A tryptophan at the start of a helix, beside loops rich in glycine and aspartate, marks this site on a phytanoyl-CoA dioxygenase family protein from Actinomycetes. The binder is an antibody Fv. All structures and binding effects here are computed, not measured.

Target: MSEPEFTDSAGTPALRAAYDALVGPGRWRPRIGMGSFPIRFPHTGAPGDDGWHVEASFAGPDDGPRLSVRSRGRALLLLVLYTDVGPDDAPTLLRPGSHHEVARLLAPHGDDGADWAELCRRAVPATAHLPEVAATGRAGDVYLVHPFVVHRAQPMGAGARGPRIIAQPPLEPAREHAFDLDDPRSPAERVVCEALGR

Starting design: VH: QLQLQESGPGLVKPSETLTLTCTVSGGSISEDYPAWVWIRQPPGKGLEWIGHIFDFGFSGYNPSLKSRVTVSVDTSKNQFSLKLNSVAATDTALYYCAREGSLNGYRAMDIWGQGTLVTVSS VL: QSALTQPASVSGSPGQSITISCTGTSSGLGGRTKVSWYQQHPGKAPELMIYKTNKRPSGVSDRFSGSKSGNTASLTISGLQAEDEADYYCSSRYGYFTWVFGGGTKLTVL

Modelled complex:
């Protein structure tokens, strides 16, 4: 679902400057829609589509989810907070630094990429030792997340006071592959090269 | 050879929670990157995919059931489970567990349990 | 309501060929989307007959074949036999992490 006000919130001058800084000018393109809008209310029950994972970014030849070391189809993962999100409001959990291990696991698969389930089955336990951070914040905050970061949704806590409204759209690359690992010019590319010892 | 067997109550009262367990035998629940699946079939009707879970803990659900359903996996017991909250008469169905296996890179429900009938009635 | 539409029933005589269709939207069966087919005899669990649109699992007769053109997948059964009388379901992905089944087709062998 895309609404003009949601699309405008991802395209502010400050956010465009941040995209240029992390990905590079001319290396990303404007998004028409905002992807899914997971809404959480205070209630009992497990969240849907839950568990630690890496975000897939393209469909393989069997229409199954895949991702690749040059990040075909995703320059960044955006996490947009439309409501205040406190510790009990089901903030997304992130494993900072996990993108290094994901890059190493993806490298042998080249541009064809890895099957999402196969990759996650290896990456999730391999990054379990890393610290976790909760993506808390105020309405209007945006997390700019490397596409390889391991993350998860979580259930609303007992102290939650209202709905949580977030969006997790991709920042789309200007070209098929977001990263040029032979000529890395952006921070997003350089951290992948560093993980691979290049 | 891998086999799946559903277990749980045959009768559940309206507004209560249905819990079913699928026991995997003849192989490991973690072998070959499977997802573990629940499917149901109301009497005289077609198949409805409920949801699935991978052994690393990621799950996905049918959007029409998502608010009421949880699938879980216990790799140490070689089992996975379905929890369906707030059941109604329309949840009366034959419930199957299945494996979503990889067949040359394509995923399909390649192994099924025998099914267990659950009736929701006062 | 299923995103995949199948005829409610089809019939054929022994020895003939029949085809069962499965039609989706362009977002359902368009593009590179692949389809699975399941056979269900009365009182039995479904069995996978075709995966990846046109592949048979080990042990499935070569009388069963599958194809897809545009938004329509087809299951063809040649040399129809009495034991082929069953319900048939198509299935595909709906997004990366969900699956849907067609409404099912009852095959009668006359």
């Amino acid at each position: 679902m895309s609404e003009p006000e949601f699309t405008d919130s991802a395209g502010t001058p400050a956010l465009r400057a941040a995209y240029d800084a992390l990905v590079g000018p001319g290396r990303w393109r404007p998004r028409i829609g905002m992807g899914s809008f997971p809404i959480r209310f205070p209630h009992t029950g497990a969240p849907g589509d839950d568990g630690w994972h890496v975000e897939a970014s393209f469909a393989g030849p069997d229409d199954g989810p895949r991702l690749s070391v040059r990040s075909r189809g995703r320059a960044l993962l955006l996490l947009v907070l439309y409501t205040d999100v406190g510790p009990d409001d089901a903030p997304t959990l992130l494993r900072p630094g996990s993108h290094h291990e994901v890059a190493r696991l993806l490298a042998p698969h080249g541009d064809d990429g890895a099957d999402w389930a196969e990759l996650c089955r290896r990456a999730v336990p391999a990054t379990a030792h890393l610290p976790e951070v909760a993506a808390t914040g105020r309405a209007g905050d945006v997390y700019l997340v490397h596409p390889f970061v391991v993350h998860r949704a979580q259930p609303m806590g007992a102290g939650a006071r209202g709905p949580r409204i977030i969006a997790q759209p991709p920042l789309e690359p200007a070209r098929e592959h977001a990263f040029d690992l032979d000529d890395p010019r952006s921070p997003a590319e350089r951290v992948v090269c560093e993980a691979l010892g290049r | 050879q891998l086999q799946l067997q559903e277990s749980g109550p045959g009768l559940v009262k309206p507004s209560e929670t249905l819990t079913l367990t699928c026991t995997v035998s003849g192989g490991s629940i973690s072998e070959d990157y499977p997802a573990w699946v629940w499917i149901r079939q109301p009497p005289g009707k077609g198949l409805e995919w409920i949801g699935h879970i991978f052994d690393f803990g990621f799950s996905g659900y049918n959007p029409s059931l998502k608010s009421r359903v949880t699938v879980s996996v216990d790799t140490s017991k070689n089992q996975f489970s379905l929890k369906l909250n707030s059941v109604a008469a329309t949840d009366t169905a034959l419930y199957y567990c299945a494996r979503e296996g990889s067949l040359n890179g394509y995923r399909a429900m390649d192994i099924w349990g025998q099914g267990t009938l659950v009736t929701v009635s006062s | 309501q299923s995103a995949l539409t199948q005829p409610a029933s089809v019939s054929g005589s022994p020895g003939q060929s029949i085809t069962i269709s499965c039609t989706g939207t362009s977002s359902g069966l368009g593009g590179r989307t692949k389809v699975s087919w399941y056979q269900q005899h009365p009182g039995k669990a479904p069995e996978l007959m075709i995966y990846k649109t046109n592949k048979r699992p080990s042990g499935v007769s070569d009388r069963f074949s599958g194809s897809k053109s545009g938004n329509t997948a087809s299951l063809t059964i040649s040399g129809l036999q009495a034991e082929d009388e069953a319900d048939y379901y198509c299935s595909s992905r709906y997004g990366y992490f969900t699956w849907v089944f067609g409404g099912g087709t009852k095959l009668t062998v006359l």

Binder residues carry HC (heavy chain) or LC (light chain) and are numbered sequentially along each chain; residues without a prefix are the target's. Each variant is built on and compared with the template, the best design so far.

What happens with Y to Q at HC position 33 and F to N at HC position 56? Computed binding goes down sharply. In the template, HC Y33 in CDR-H1 rests against E118 and R121 and hydrogen-bonds to R122, while HC F56 in CDR-H2 covers W116, A117, C120 and R121 on the helix. The variant cannot be placed reliably. Lost aromatic packing is a plausible cause, but neither replacement can be singled out.

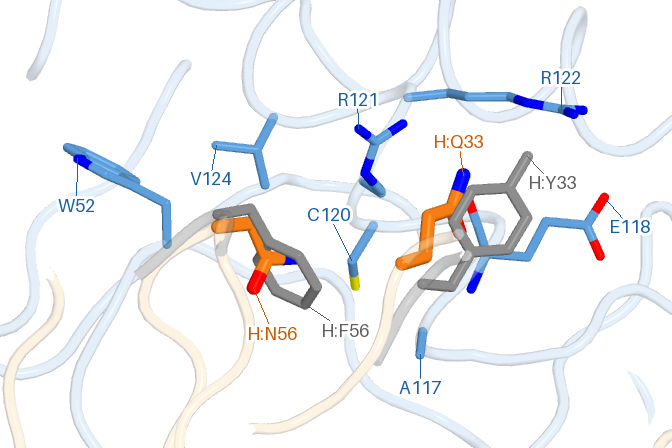
HC Y to Q at position 33 and F to N at position 56 are overlaid on the template's pose near A117, E118 and R121, with old side chains gray, new ones orange and target residues blue. Dashes in these pictures mark polar contacts in a single prediction; the text counts only contacts that most of the models share.

How does F to L at HC position 56 fare alongside R to K at LC position 32? The pair is computed to be strongly unfavorable. It removes the ring from the helix and alters LC R32 in CDR-L1, which hydrogen-bonds to the G60 backbone. Both replacements look conservative, yet no dependable pose emerges to show what the new side chains do.

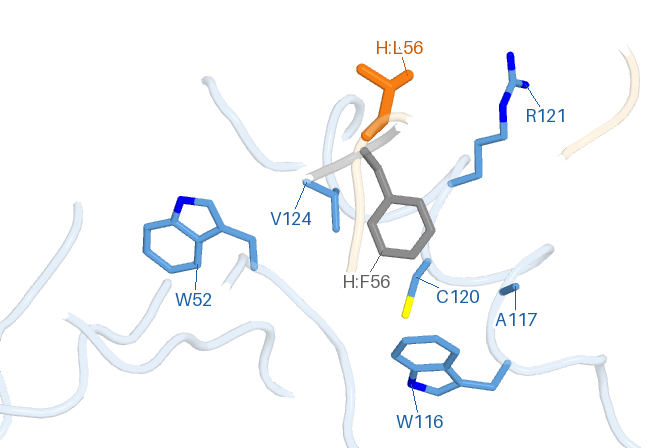
F to L at HC position 56 is overlaid on the template's pose beside W116, C120 and R121.

What if F to L at HC position 56 comes with Y to I at HC position 33? Again computed binding goes far down. HC I33 lies against A117, E118 and R121 without the hydrogen bond to R122. HC L56 touches R121 and V124 but leaves W116, A117 and C120, and the backbone hydrogen bond between HC S59 and D50 disappears. Hydrophobic character alone seems insufficient for this pair of positions.

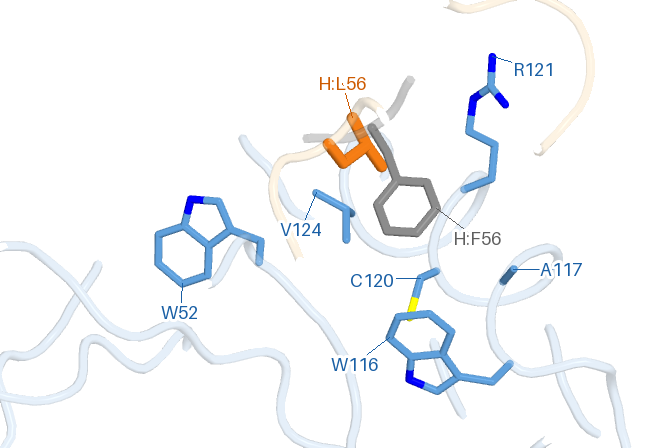
F to L at HC position 56 is shown with W116, R121 and V124.

What follows from Y to W at HC position 33 with G to T at HC position 105? Computed binding stays about level. HC W33 only grazes R121, and HC T105 in CDR-H3 loses the glycine's faint contact with D62. Elsewhere, HC L103 meets D115 and HC Y106 hydrogen-bonds to the D62 backbone. The tyrosine's contacts at HC position 33 may be dispensable, or such gains may offset their loss.

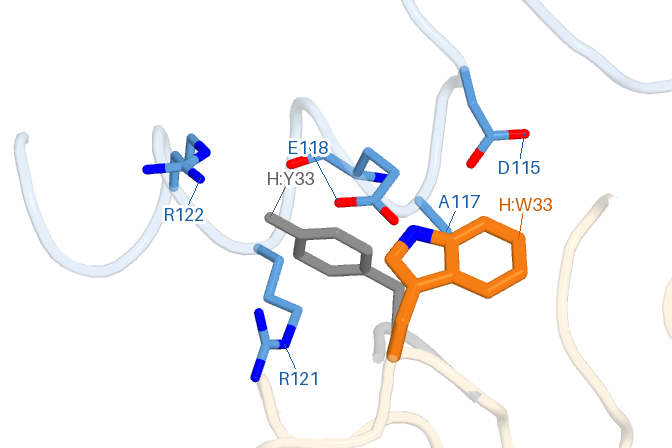
Y to W at HC position 33 is shown with E118, R121 and R122.

What does F to K at HC position 56 do alone? It is computed to be highly unfavorable, and the variant has no reliable placement. This isolates the importance of HC F56. Lysine probably suffers both from lacking a flat face for the helix and from bringing a positive charge near R121.

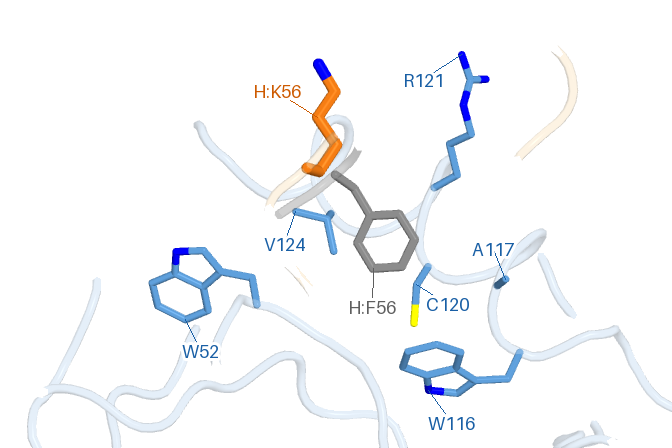
F to K at HC position 56 is overlaid on the template's pose near W116, A117 and R121.

And K to Y at LC position 52? The replacement is computed to be neutral. This CDR-L2 lysine forms a salt bridge with D62; tyrosine gives up the charge pairing but still lies against the aspartate. New packing of HC Y106 on D62 and LC R93 on G64 may compensate.

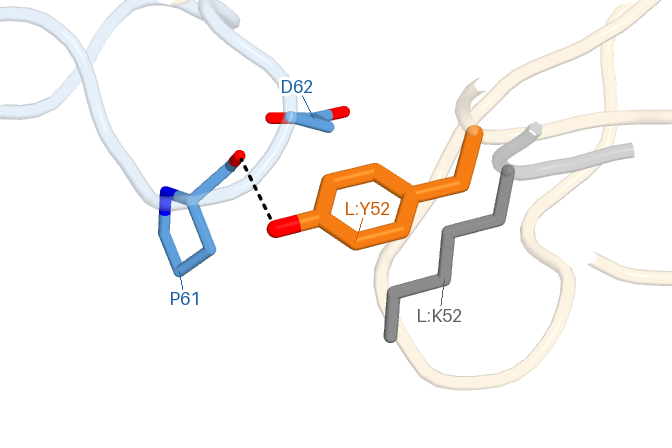
K to Y at LC position 52 is shown with P61 and D62.

How does T to I at LC position 33 turn out? Computed binding hardly moves. Isoleucine lacks the threonine's hydroxyl, but the position still hydrogen-bonds to D63, through its backbone, and LC K34 now does likewise. The salt bridge from LC K52 to D62 is lost, suggesting that this acidic stretch accepts alternative polar contacts.

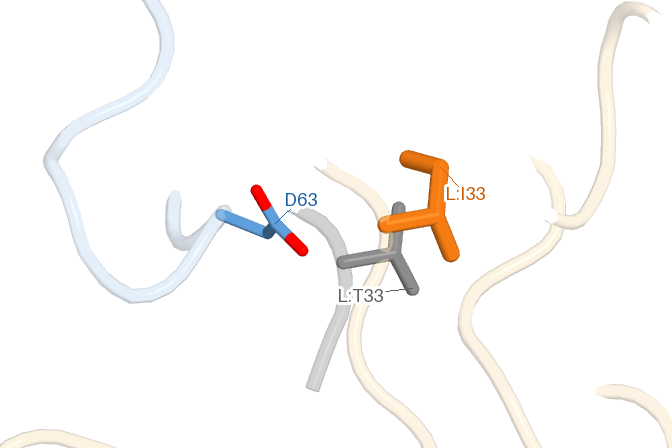
T to I at LC position 33 is shown with D63.

What comes of R to H at LC position 32 with Y to G at LC position 96? Computed binding goes down. LC H32 loses the hydrogen bond to G60 and merely brushes D63. In CDR-L3, LC Y96 lies across A56, A59 and P65, whereas glycine makes no lasting contact. Uncovering that nonpolar patch is a likely cost, though either replacement could contribute.

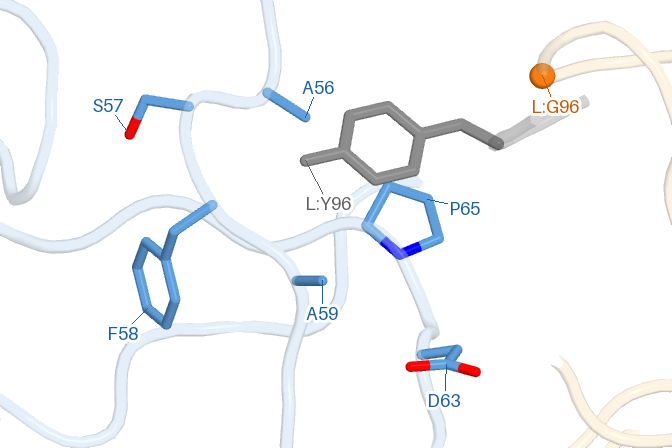
Y to G at LC position 96 is shown with A56, A59 and P65.

What about F to M at HC position 58 with Y to N at HC position 106? Together they are computed to be very unfavorable. HC F58 sits among D49, G51, H53 and W116, and methionine keeps all but D49. HC position 106 only skims D62 before and after. A flexible chain may fill the space less well than a ring, but these small contact changes do not explain so large a drop.

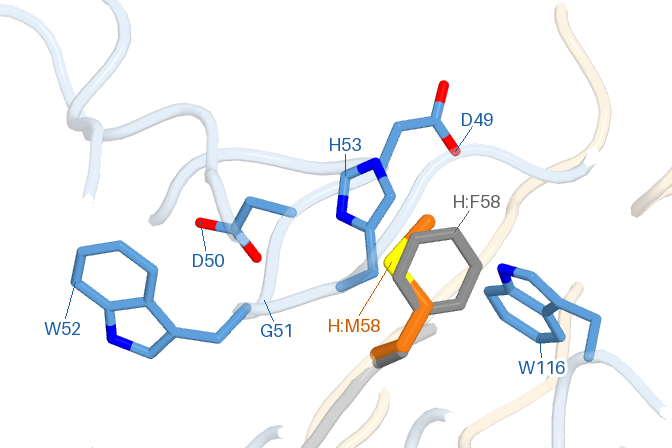
F to M at HC position 58 is shown with D49, G51, H53 and W116.

Where do Y to D at HC position 33 and F to S at HC position 58 lead? Computed binding goes down. HC D33 forms a salt bridge with R121, although it also sits against the like-charged E118. HC S58 hydrogen-bonds to the G48 backbone but abandons the ring's packing, including that on H53 and W116. That loss may outweigh the polar gains.

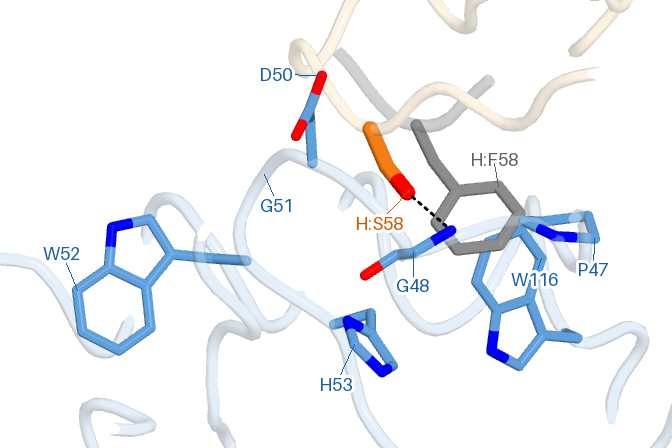
F to S at HC position 58 is shown with G48, H53 and W116.

What if Y to D at HC position 33 is paired with G to S at HC position 60? This variant is computed to be favorable, and both replacements enter the template. HC D33 again pairs with R121, now without the close approach to E118, while HC F58 gains contact with D50. HC position 60 only grazes D49 with either residue. The salt bridge is an appealing explanation, but the serine's share is not isolated.

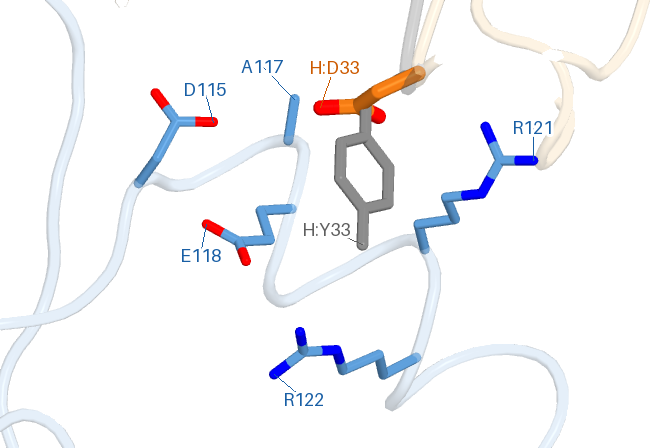
Y to D at HC position 33 is shown with E118, R121 and R122.

How does the template respond to D to E at HC position 55 with Y to N at HC position 106? Computed binding is essentially unchanged, and neither is kept. The longer HC E55 still touches R121 but loses its salt bridge, and HC N106 loosens contact with D62. Perhaps HC D33 supplies enough negative charge nearby. Tolerance of HC N106 here hints that HC M58 drove the drop when those two came together.

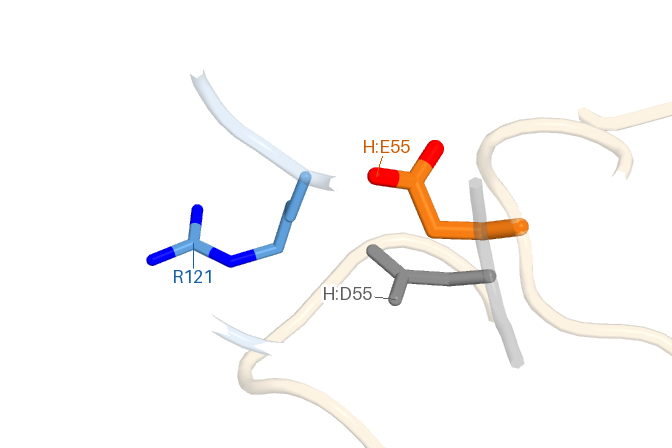
D to E at HC position 55 is shown with R121.

What is the effect of Y to W at LC position 96? Computed binding goes up, and the tryptophan joins the template. It keeps the contacts with A56, A59 and P65 and extends to S57 and F58 on the target's strand. The broader ring probably covers this surface more fully, outweighing looser contact between HC Y106 and D62 and a lost backbone hydrogen bond from LC T33 to D63.

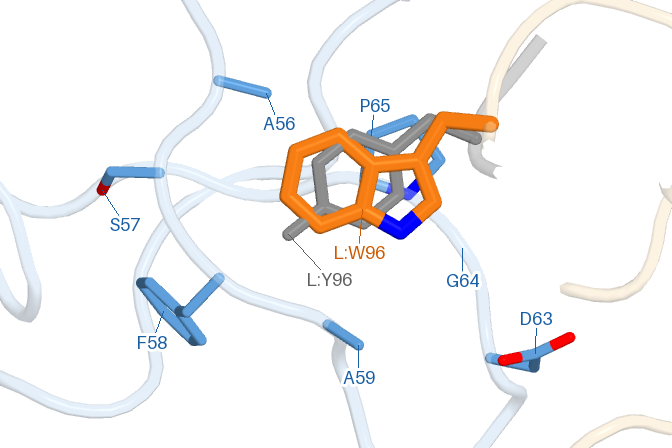
Y to W at LC position 96 is shown with the target's A56, S57, F58, A59 and P65.

What happens with D to G at HC position 32 and Y to H at HC position 106? The combination is computed to be neutral, so the template stands. HC position 32 has no persistent contact either way, and HC H106 brushes D62 as tyrosine does. The LC gains hydrogen bonds to D63 while LC K52 releases D62, possibly an even trade.

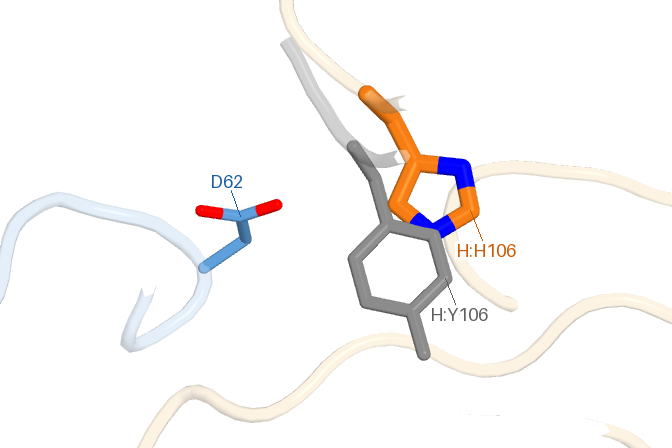
Y to H at HC position 106 is shown with D62.

How do K to Y at LC position 52 and W to V at LC position 96 fare together? They are computed to be unfavorable. LC Y52 again touches D62 without a salt bridge, and LC V96 reaches only P65. A new salt bridge from LC R32 to D63 does not make up the difference. Since LC Y52 alone is neutral on an earlier template, the missing tryptophan ring is the likelier cause.

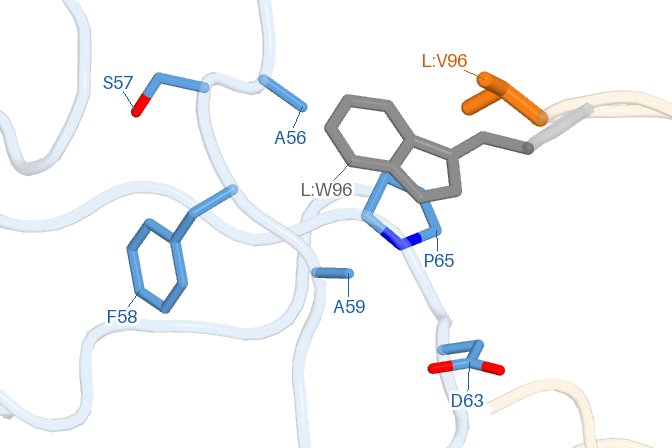
W to V at LC position 96 is shown with A56, A59 and P65.

What results from F to V at both HC position 58 and LC position 97? Computed binding goes down. Both valines still touch W116, but HC V58 trades D49, D50 and H53 for G51 and W52, and LC V97 trades P65 for P47. HC F56 also loses W116, and LC W96 loses A56. The smaller side chains appear to unsettle the wider interface, though their effects cannot be separated.

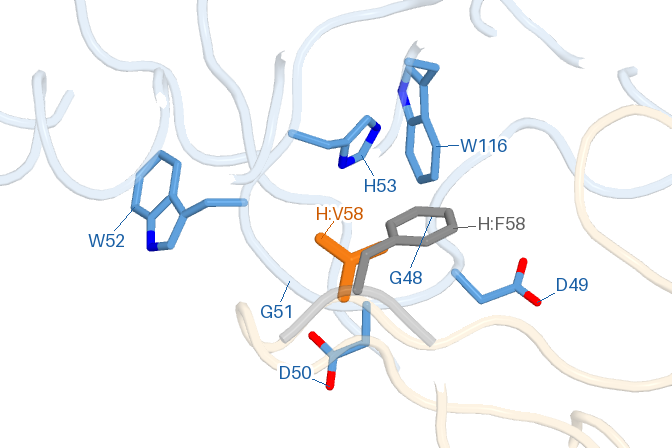
F to V at HC position 58 is shown with G51, W52, H53 and W116.

And S to R at HC position 102 with Y to A at LC position 94? Computed binding holds steady, and neither is adopted. HC R102 reaches E118 and forms a salt bridge where serine has no stable contact; LC position 94 stays clear of the target. The cost of ordering and desolvating the arginine may cancel the attraction.

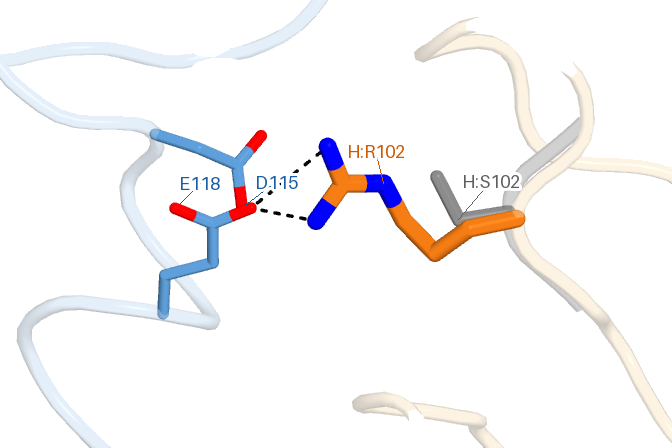
S to R at HC position 102 is shown with D115 and E118.

The best design carries Y to D at HC position 33, G to S at HC position 60 and Y to W at LC position 96. Its computed binding is far above the starting design's, and its interface is predicted with confidence.

Final design: VH: QLQLQESGPGLVKPSETLTLTCTVSGGSISEDDPAWVWIRQPPGKGLEWIGHIFDFGFSSYNPSLKSRVTVSVDTSKNQFSLKLNSVAATDTALYYCAREGSLNGYRAMDIWGQGTLVTVSS VL: QSALTQPASVSGSPGQSITISCTGTSSGLGGRTKVSWYQQHPGKAPELMIYKTNKRPSGVSDRFSGSKSGNTASLTISGLQAEDEADYYCSSRYGWFTWVFGGGTKLTVL

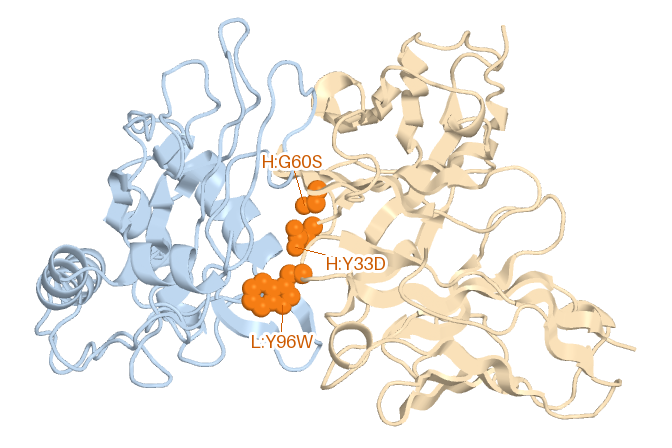
The whole final complex shows the target in pale blue, the binder in pale orange and the side chains that differ from the start as orange spheres.

The predictions favor aromatic packing around W116 and the neighboring strands: phenylalanine at HC position 56 against the helix, phenylalanine at HC position 58 against H53 and W116, and tryptophan at LC position 96 across A56 to A59 and P65. HC F54 and LC F97 complete this cluster, though the first is never varied and the second never alone. HC S59 adds a backbone hydrogen bond to D50.

Near R121, they favor acidic side chains, with HC D33 accompanied by HC S60. In the final model HC D55 holds the salt bridge, while HC D33 simply rests against R121, close to the like-charged D115, so its own bridge is uncertain. Rearranging contacts with D62 and D63 or adding a charge pair at E118 brings no predicted gain. What to avoid is giving up the rings at HC positions 56 and 58 or LC position 96: every variant that does so, whether for an aliphatic, polar or charged residue, is computed to be unfavorable.